Binder recognition of a DUF4160 domain-containing protein

A tryptophan on a helix, flanked by an arginine and glutamates, was the most distinctive residue of the site on this target, a DUF4160 domain-containing protein from Sphingosinicellaceae. Its partner was a helical minibinder of 78 residues. All structures and outcomes described here were computed predictions, and none was measured in an experiment.

Target sequence: MPTIHRQAGWRFHFYSGDHPPPHVHAEKDGAEARFDLLPVRLTRNDGVRARDLEWLQTVIEAQATEFEKAWHGFFGTSGPSR

Starting binder: MEDWREAVLRAARIMDEFMENGPSEESARKFLRLVERERRRVERNPNISEEGKRKVRRLIRIHVEMMRDMMREAEENQ

The binder's third helix lay across target Trp55 and Arg51, while its first helix reached from target Ala62 to Gln7 and Ala8. Each design was made from the incumbent, the best so far, and compared with it. Throughout, changed residues belong to the binder and the residues they touched belong to the target.

The first design combined Val8Ile, His63Met and Asp69Lys. The valine had rested on Ala62, the histidine had hydrogen-bonded to Trp55, and the aspartate had formed a salt bridge with Arg51. It came out behind in the prediction. Ile8 also reached Thr58, but Met63 only grazed Trp55 and Lys69 sat near the similarly charged Arg49. Lost polar pairings probably outweighed the added packing.

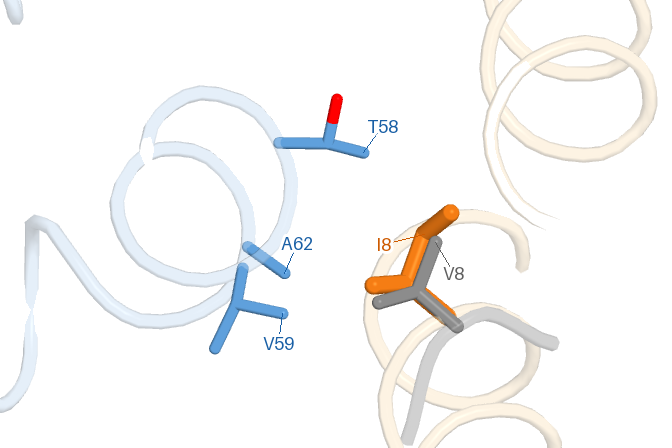
Val8Ile near target Thr58, Val59 and Ala62, with the old side chain gray, the new one orange and target residues blue. Throughout, dashed lines are the polar contacts of just the one model drawn; the discussion ignores those that don't recur across predictions.

Leu59Tyr and Met66Gln replaced side chains lying against Trp55, with the leucine also touching Thr58. The calculation strongly disfavored the pair and could not place the binder reliably. Added bulk or polarity may have spoiled the nonpolar cover over the tryptophan.

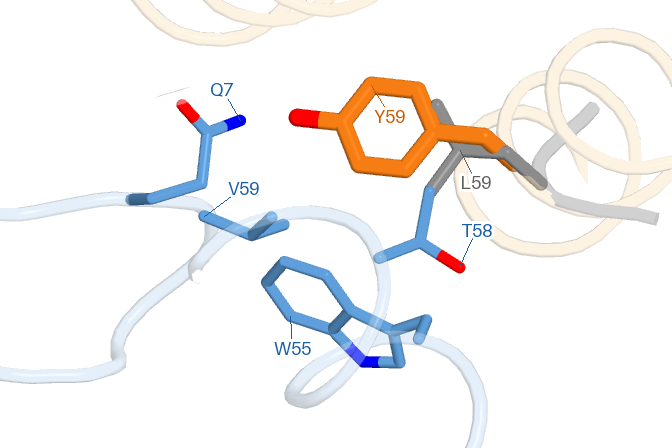
Leu59Tyr with target Gln7, Trp55, Thr58 and Val59.

Arg5Ala removed an arginine that touched Ala62 and hydrogen-bonded to its backbone, while Glu6Arg altered a position with no lasting target contact. This design came out ahead in the prediction and became the incumbent. Ala5 still rested on Ala62, and Arg6 found no partner, so the contacts did not explain the gain.

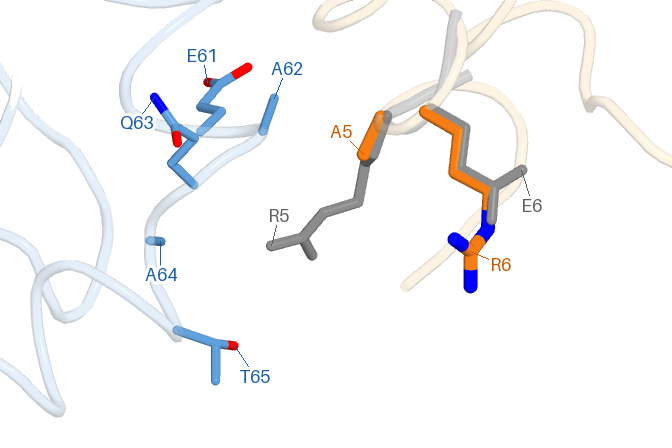
Arg5Ala and Glu6Arg beside target Glu61 through Thr65.

Ala5Thr, Leu9Gly and Glu65Pro changed residues that met Ala62, Gln63 and Arg51, respectively. The result fell far behind in the prediction, with no dependable placement. Glycine and proline both tend to destabilize helices, and may have undermined the two that faced the target.

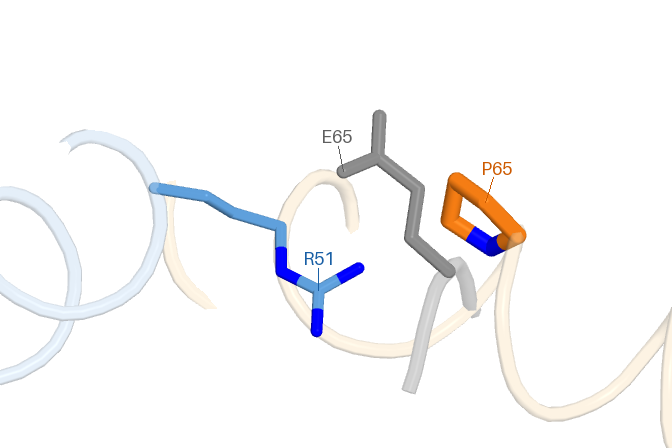
Glu65Pro near target Arg51, laid onto the earlier design's pose.

Next came Val8Glu, Asp16Met and Arg61Ala. In the incumbent, the valine nestled among Thr58, Val59 and Ala62, the aspartate hydrogen-bonded to Gln7 and the Ala8 backbone, and the arginine paired with Glu54. The design was heavily disfavored by the calculation, and its position was uncertain. Burying a charge and removing polar partners were both plausible causes.

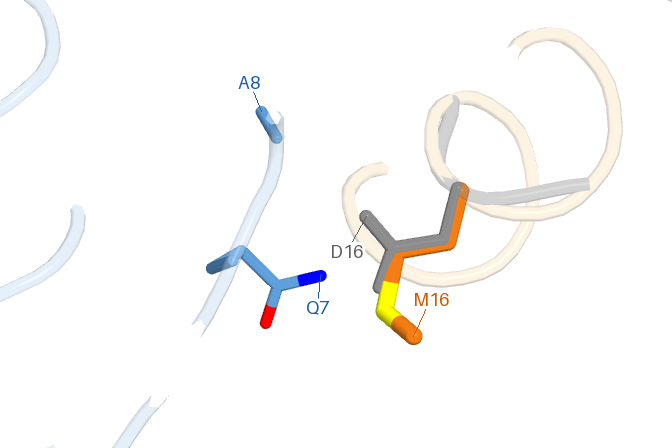
Asp16Met near target Gln7 and Ala8, laid onto the earlier design's pose.

Met19His and Arg58Asp replaced a methionine resting on Ala8 and an arginine that brushed Glu54 and Thr58. The pair came out behind in the prediction. His19 scarcely reached Ala8, and Asp58 put a negative charge beside Glu54, suggesting both poorer packing and repulsion.

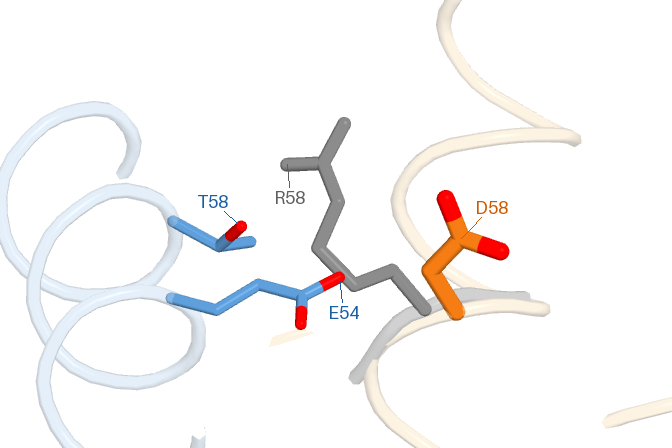
Arg58Asp with target Glu54 and Thr58.

Val8Ser altered the valine among Thr58, Val59 and Ala62, and Lys55Phe removed a salt bridge to Glu61. The calculation disfavored this design by a wide margin and gave no trustworthy arrangement. Serine probably offered too little nonpolar surface, while phenylalanine could not complement the glutamate's charge.

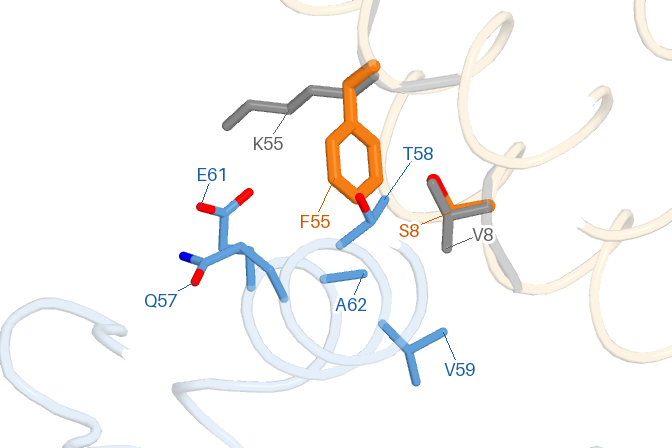
Lys55Phe and Val8Ser near target Thr58, Val59, Glu61 and Ala62, laid onto the earlier design's pose.

Leu9Arg replaced a leucine lying on Gln63, alongside Glu73Arg at a position without steady contact. The prediction put this design behind. Arg9 gained a hydrogen bond to Gln63 and a salt bridge to Glu66, and Arg73 stayed free, but binder Asp16 lost its hydrogen bond to Gln7. The new links may not have repaid that loss farther along the helix.

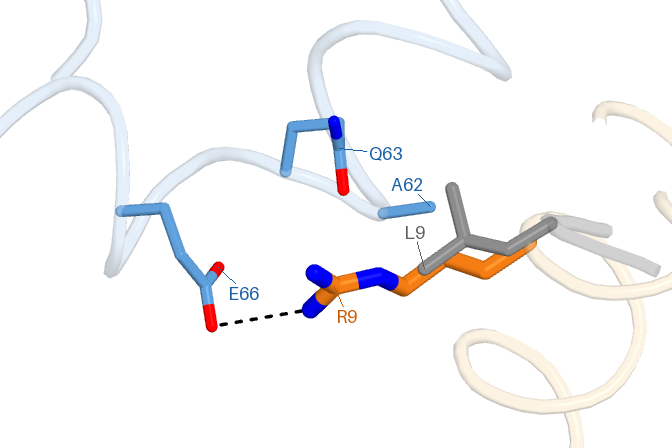
Leu9Arg with target Ala62, Gln63 and Glu66.

Lys55Tyr and Leu59Val changed the lysine paired with Glu61 and the leucine against Trp55 and Thr58. They came out far behind in the prediction. Tyr55 made a hydrogen bond in place of the salt bridge, and the shorter Val59 kept only Thr58. Binder Arg61 lost its bridge to Glu54, binder Ile62 and Glu65 stopped packing against Arg51, and binder Arg72 approached that same positive residue. The third helix seemed to have settled less well.

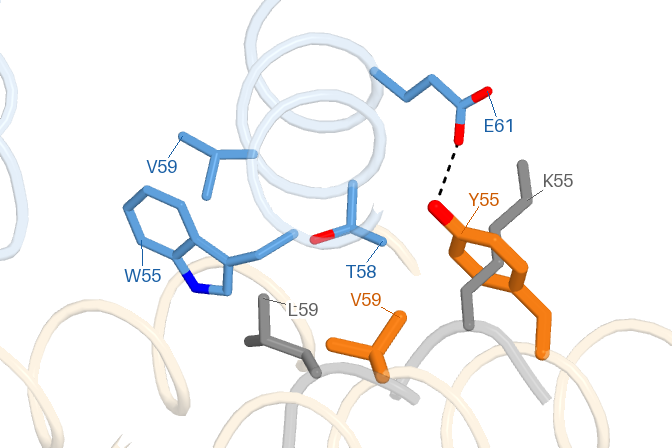
Lys55Tyr and Leu59Val with target Trp55, Thr58, Val59 and Glu61.

Along the first helix, Ala5Tyr, Asp16His and Met19Leu replaced the respective partners of Ala62, of Gln7 and Ala8, and of Ala8 alone. The calculation strongly disfavored them, leaving the binding geometry unresolved. Crowding by tyrosine or loss of the aspartate's hydrogen bonds could have contributed.

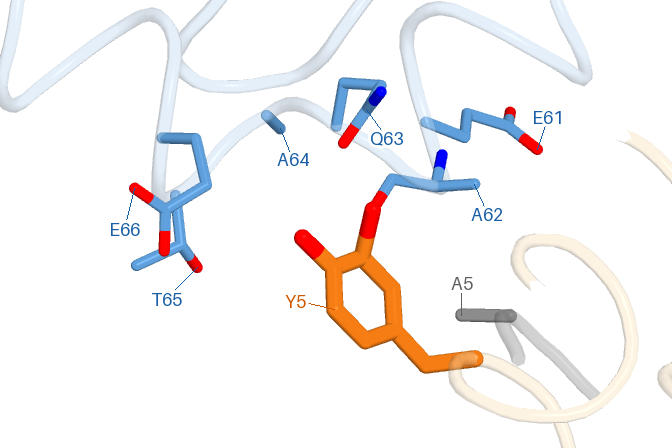
Ala5Tyr beside target Glu61 through Glu66.

Val8Tyr enlarged the residue facing Thr58, Val59 and Ala62, while Glu65Asp shortened an acid paired with Arg51. This design landed far behind in the prediction and had no reliable placement. The ring may have been too large for the space, or the aspartate too short for the arginine.

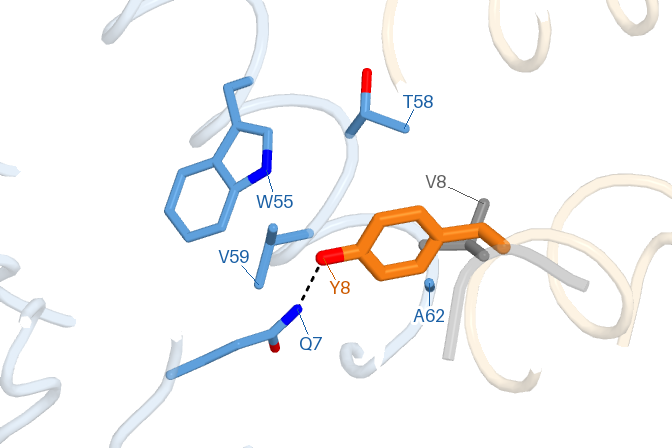
Val8Tyr with target Gln7, Trp55, Thr58, Val59 and Ala62.

Another design joined Ala12Leu, Asp16Glu and Arg58Lys. The alanine had touched Gln7 and bonded to it through its own backbone, the aspartate had hydrogen-bonded to Gln7 and Ala8, and the arginine had grazed Glu54 and Thr58. Favored by the calculation, it became the incumbent. Leu12 lost the backbone bond but spanned Gln7, Trp55 and Val59. Glu16 kept only the bond to Gln7, and Lys58 leaned on Glu54. Leucine filling nonpolar space beside the tryptophan was the likeliest benefit, although that change was not isolated.

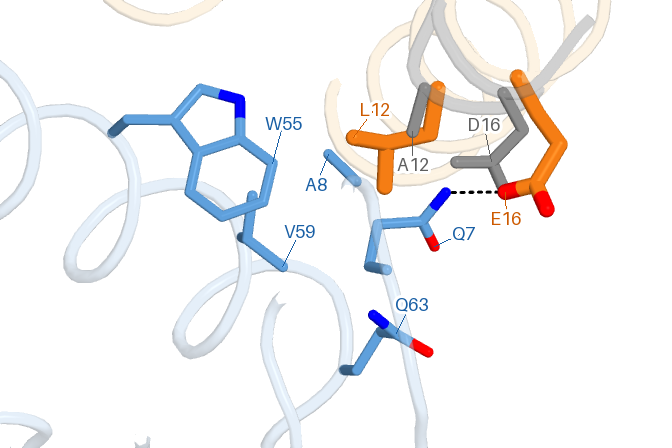
Ala12Leu and Asp16Glu with target Gln7, Ala8, Trp55 and Val59.

Leu12Ala and Lys58Arg reverted the leucine spanning Gln7, Trp55 and Val59 and the lysine on Glu54, while Leu34Lys altered a second-helix residue with no steady target contact. The design came out behind in the prediction. Ala12 reached only Gln7, and Lys34 found no partner. Arg58 bridged to Glu54, and binder Val8 and Glu16 gained packing, apparently too little to compensate. Losing Leu12 was a likely cost, though Lys34 might also have disturbed the fold.

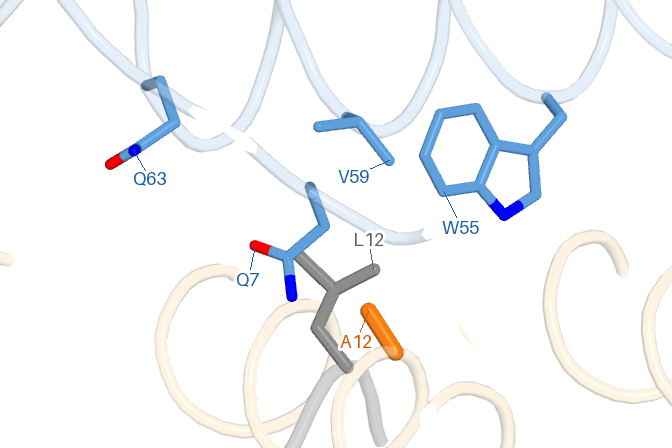
Leu12Ala with target Gln7, Trp55, Val59 and Gln63.

Leu12Ala was then paired with Glu16Asp, trimming the same leucine and the glutamate bonded to Gln7. The calculation disfavored the pair. The earlier hydrogen bonds to Gln7 and Ala8 returned and binder Val8 regained Thr58 and Val59, but Ala12 missed Trp55 and Val59, and binder Lys58 left Glu54. Together, the two reversions suggested that the leucine's packing mattered more than the recovered bonds.

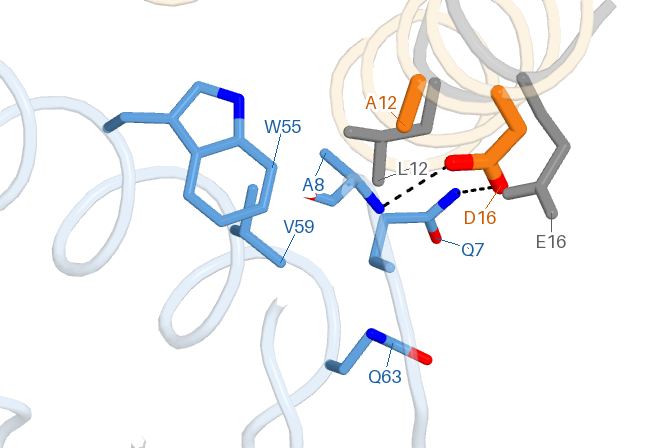
Leu12Ala and Glu16Asp with target Gln7, Ala8, Trp55 and Val59.

Val8Leu, Leu59Phe and Glu65Ser changed the valine on Ala62, the leucine on Trp55 and Thr58, and the glutamate paired with Arg51. The prediction placed this design far behind, without a credible binding arrangement. Overfilled packing sites and a lost salt bridge were both possible reasons.

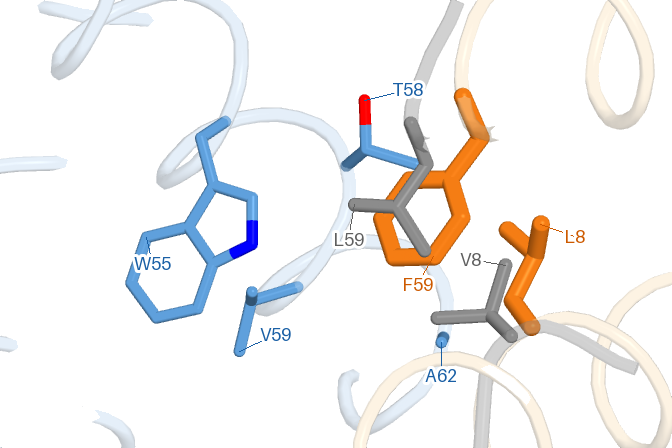
Leu59Phe and Val8Leu with target Trp55, Thr58, Val59 and Ala62.

Glu26Arg and Arg68Glu reversed charges at positions that made no lasting target contact. The design came out about level in the prediction, and the incumbent stayed. Neither new side chain engaged the target, which probably explained the indifference.

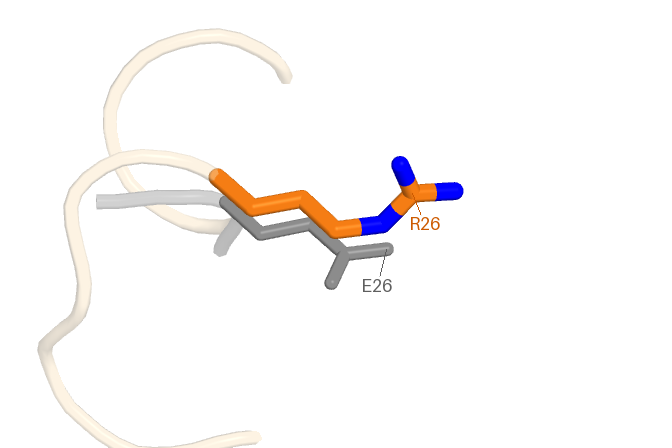
Glu26Arg, with no target residue near enough to draw.

Lys55Asn, His63Tyr and Met66Ile replaced the lysine bridged to Glu61, the histidine hydrogen-bonded to Trp55 and the methionine lying against that ring. The calculation heavily disfavored the set and could not seat it with confidence. Losing the charge pair or reshaping the tryptophan's surroundings may have been responsible.

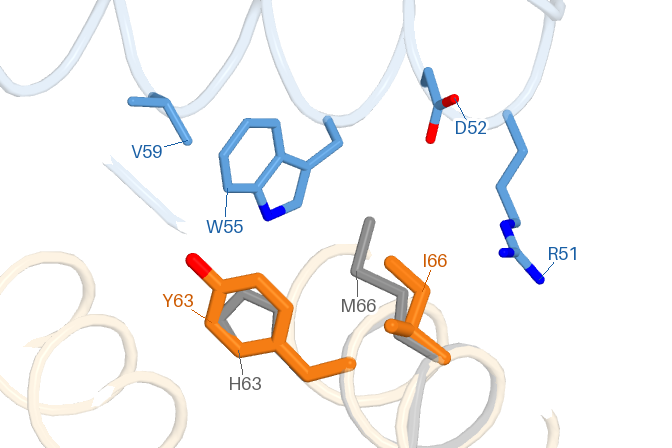
Met66Ile and His63Tyr near target Arg51, Asp52, Trp55 and Val59, laid onto the earlier design's pose.

Ala5Arg and Lys58Arg restored arginines where alanine touched Ala62 and lysine touched Glu54. The calculation rated the design about even, so the incumbent was kept. Both contacts persisted, and Arg5 added a hydrogen bond to the Ala62 backbone and a salt bridge to Glu66. Such links may have earned little because water competes for them.

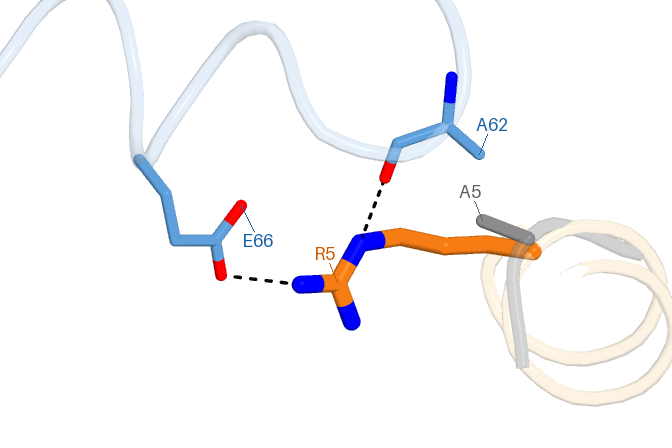
Ala5Arg with target Ala62 and Glu66.

The best design overall carried Arg5Ala, Glu6Arg, Ala12Leu, Asp16Glu and Arg58Lys. It came out far ahead of the start in the prediction, with a confidently modelled interface.

Final binder: MEDWARAVLRALRIMEEFMENGPSEESARKFLRLVERERRRVERNPNISEEGKRKVRKLIRIHVEMMRDMMREAEENQ

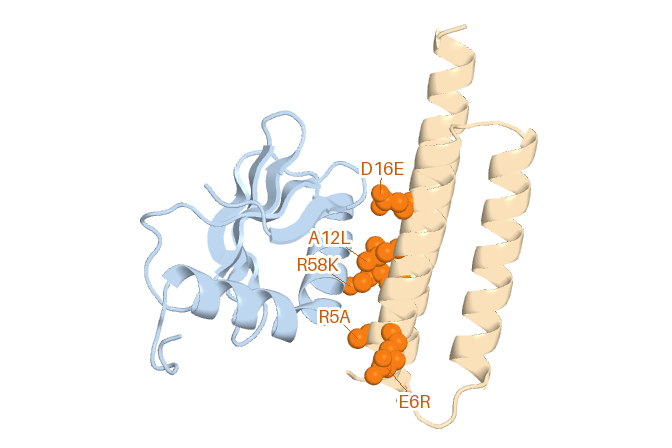
The final complex, with the target pale blue, the binder pale orange and side chains that differ from the start as orange spheres.

The predictions favored a binder that surrounded target Trp55 with nonpolar Leu12, Leu59, Ile62 and Met66 and offered it a hydrogen bond from His63. Around this center they favored complementary charges, with binder Glu65 and Asp69 facing target Arg51, binder Lys55 facing target Glu61, and binder Arg61 facing target Glu54. On the first helix, the preferred design kept Trp4, a compact Val8 and Leu9 along target Glu61 to Gln63, an acid at position 16 for target Gln7, and Met19 on target Ala8. Position 5 accepted alanine or arginine, and position 58 lysine or arginine.

Because changes came in groups, individual blame remained uncertain. The predictions nevertheless argued against larger or polar residues at binder position 8, aromatic or shorter ones at 59, helix breakers, and like charges facing the target.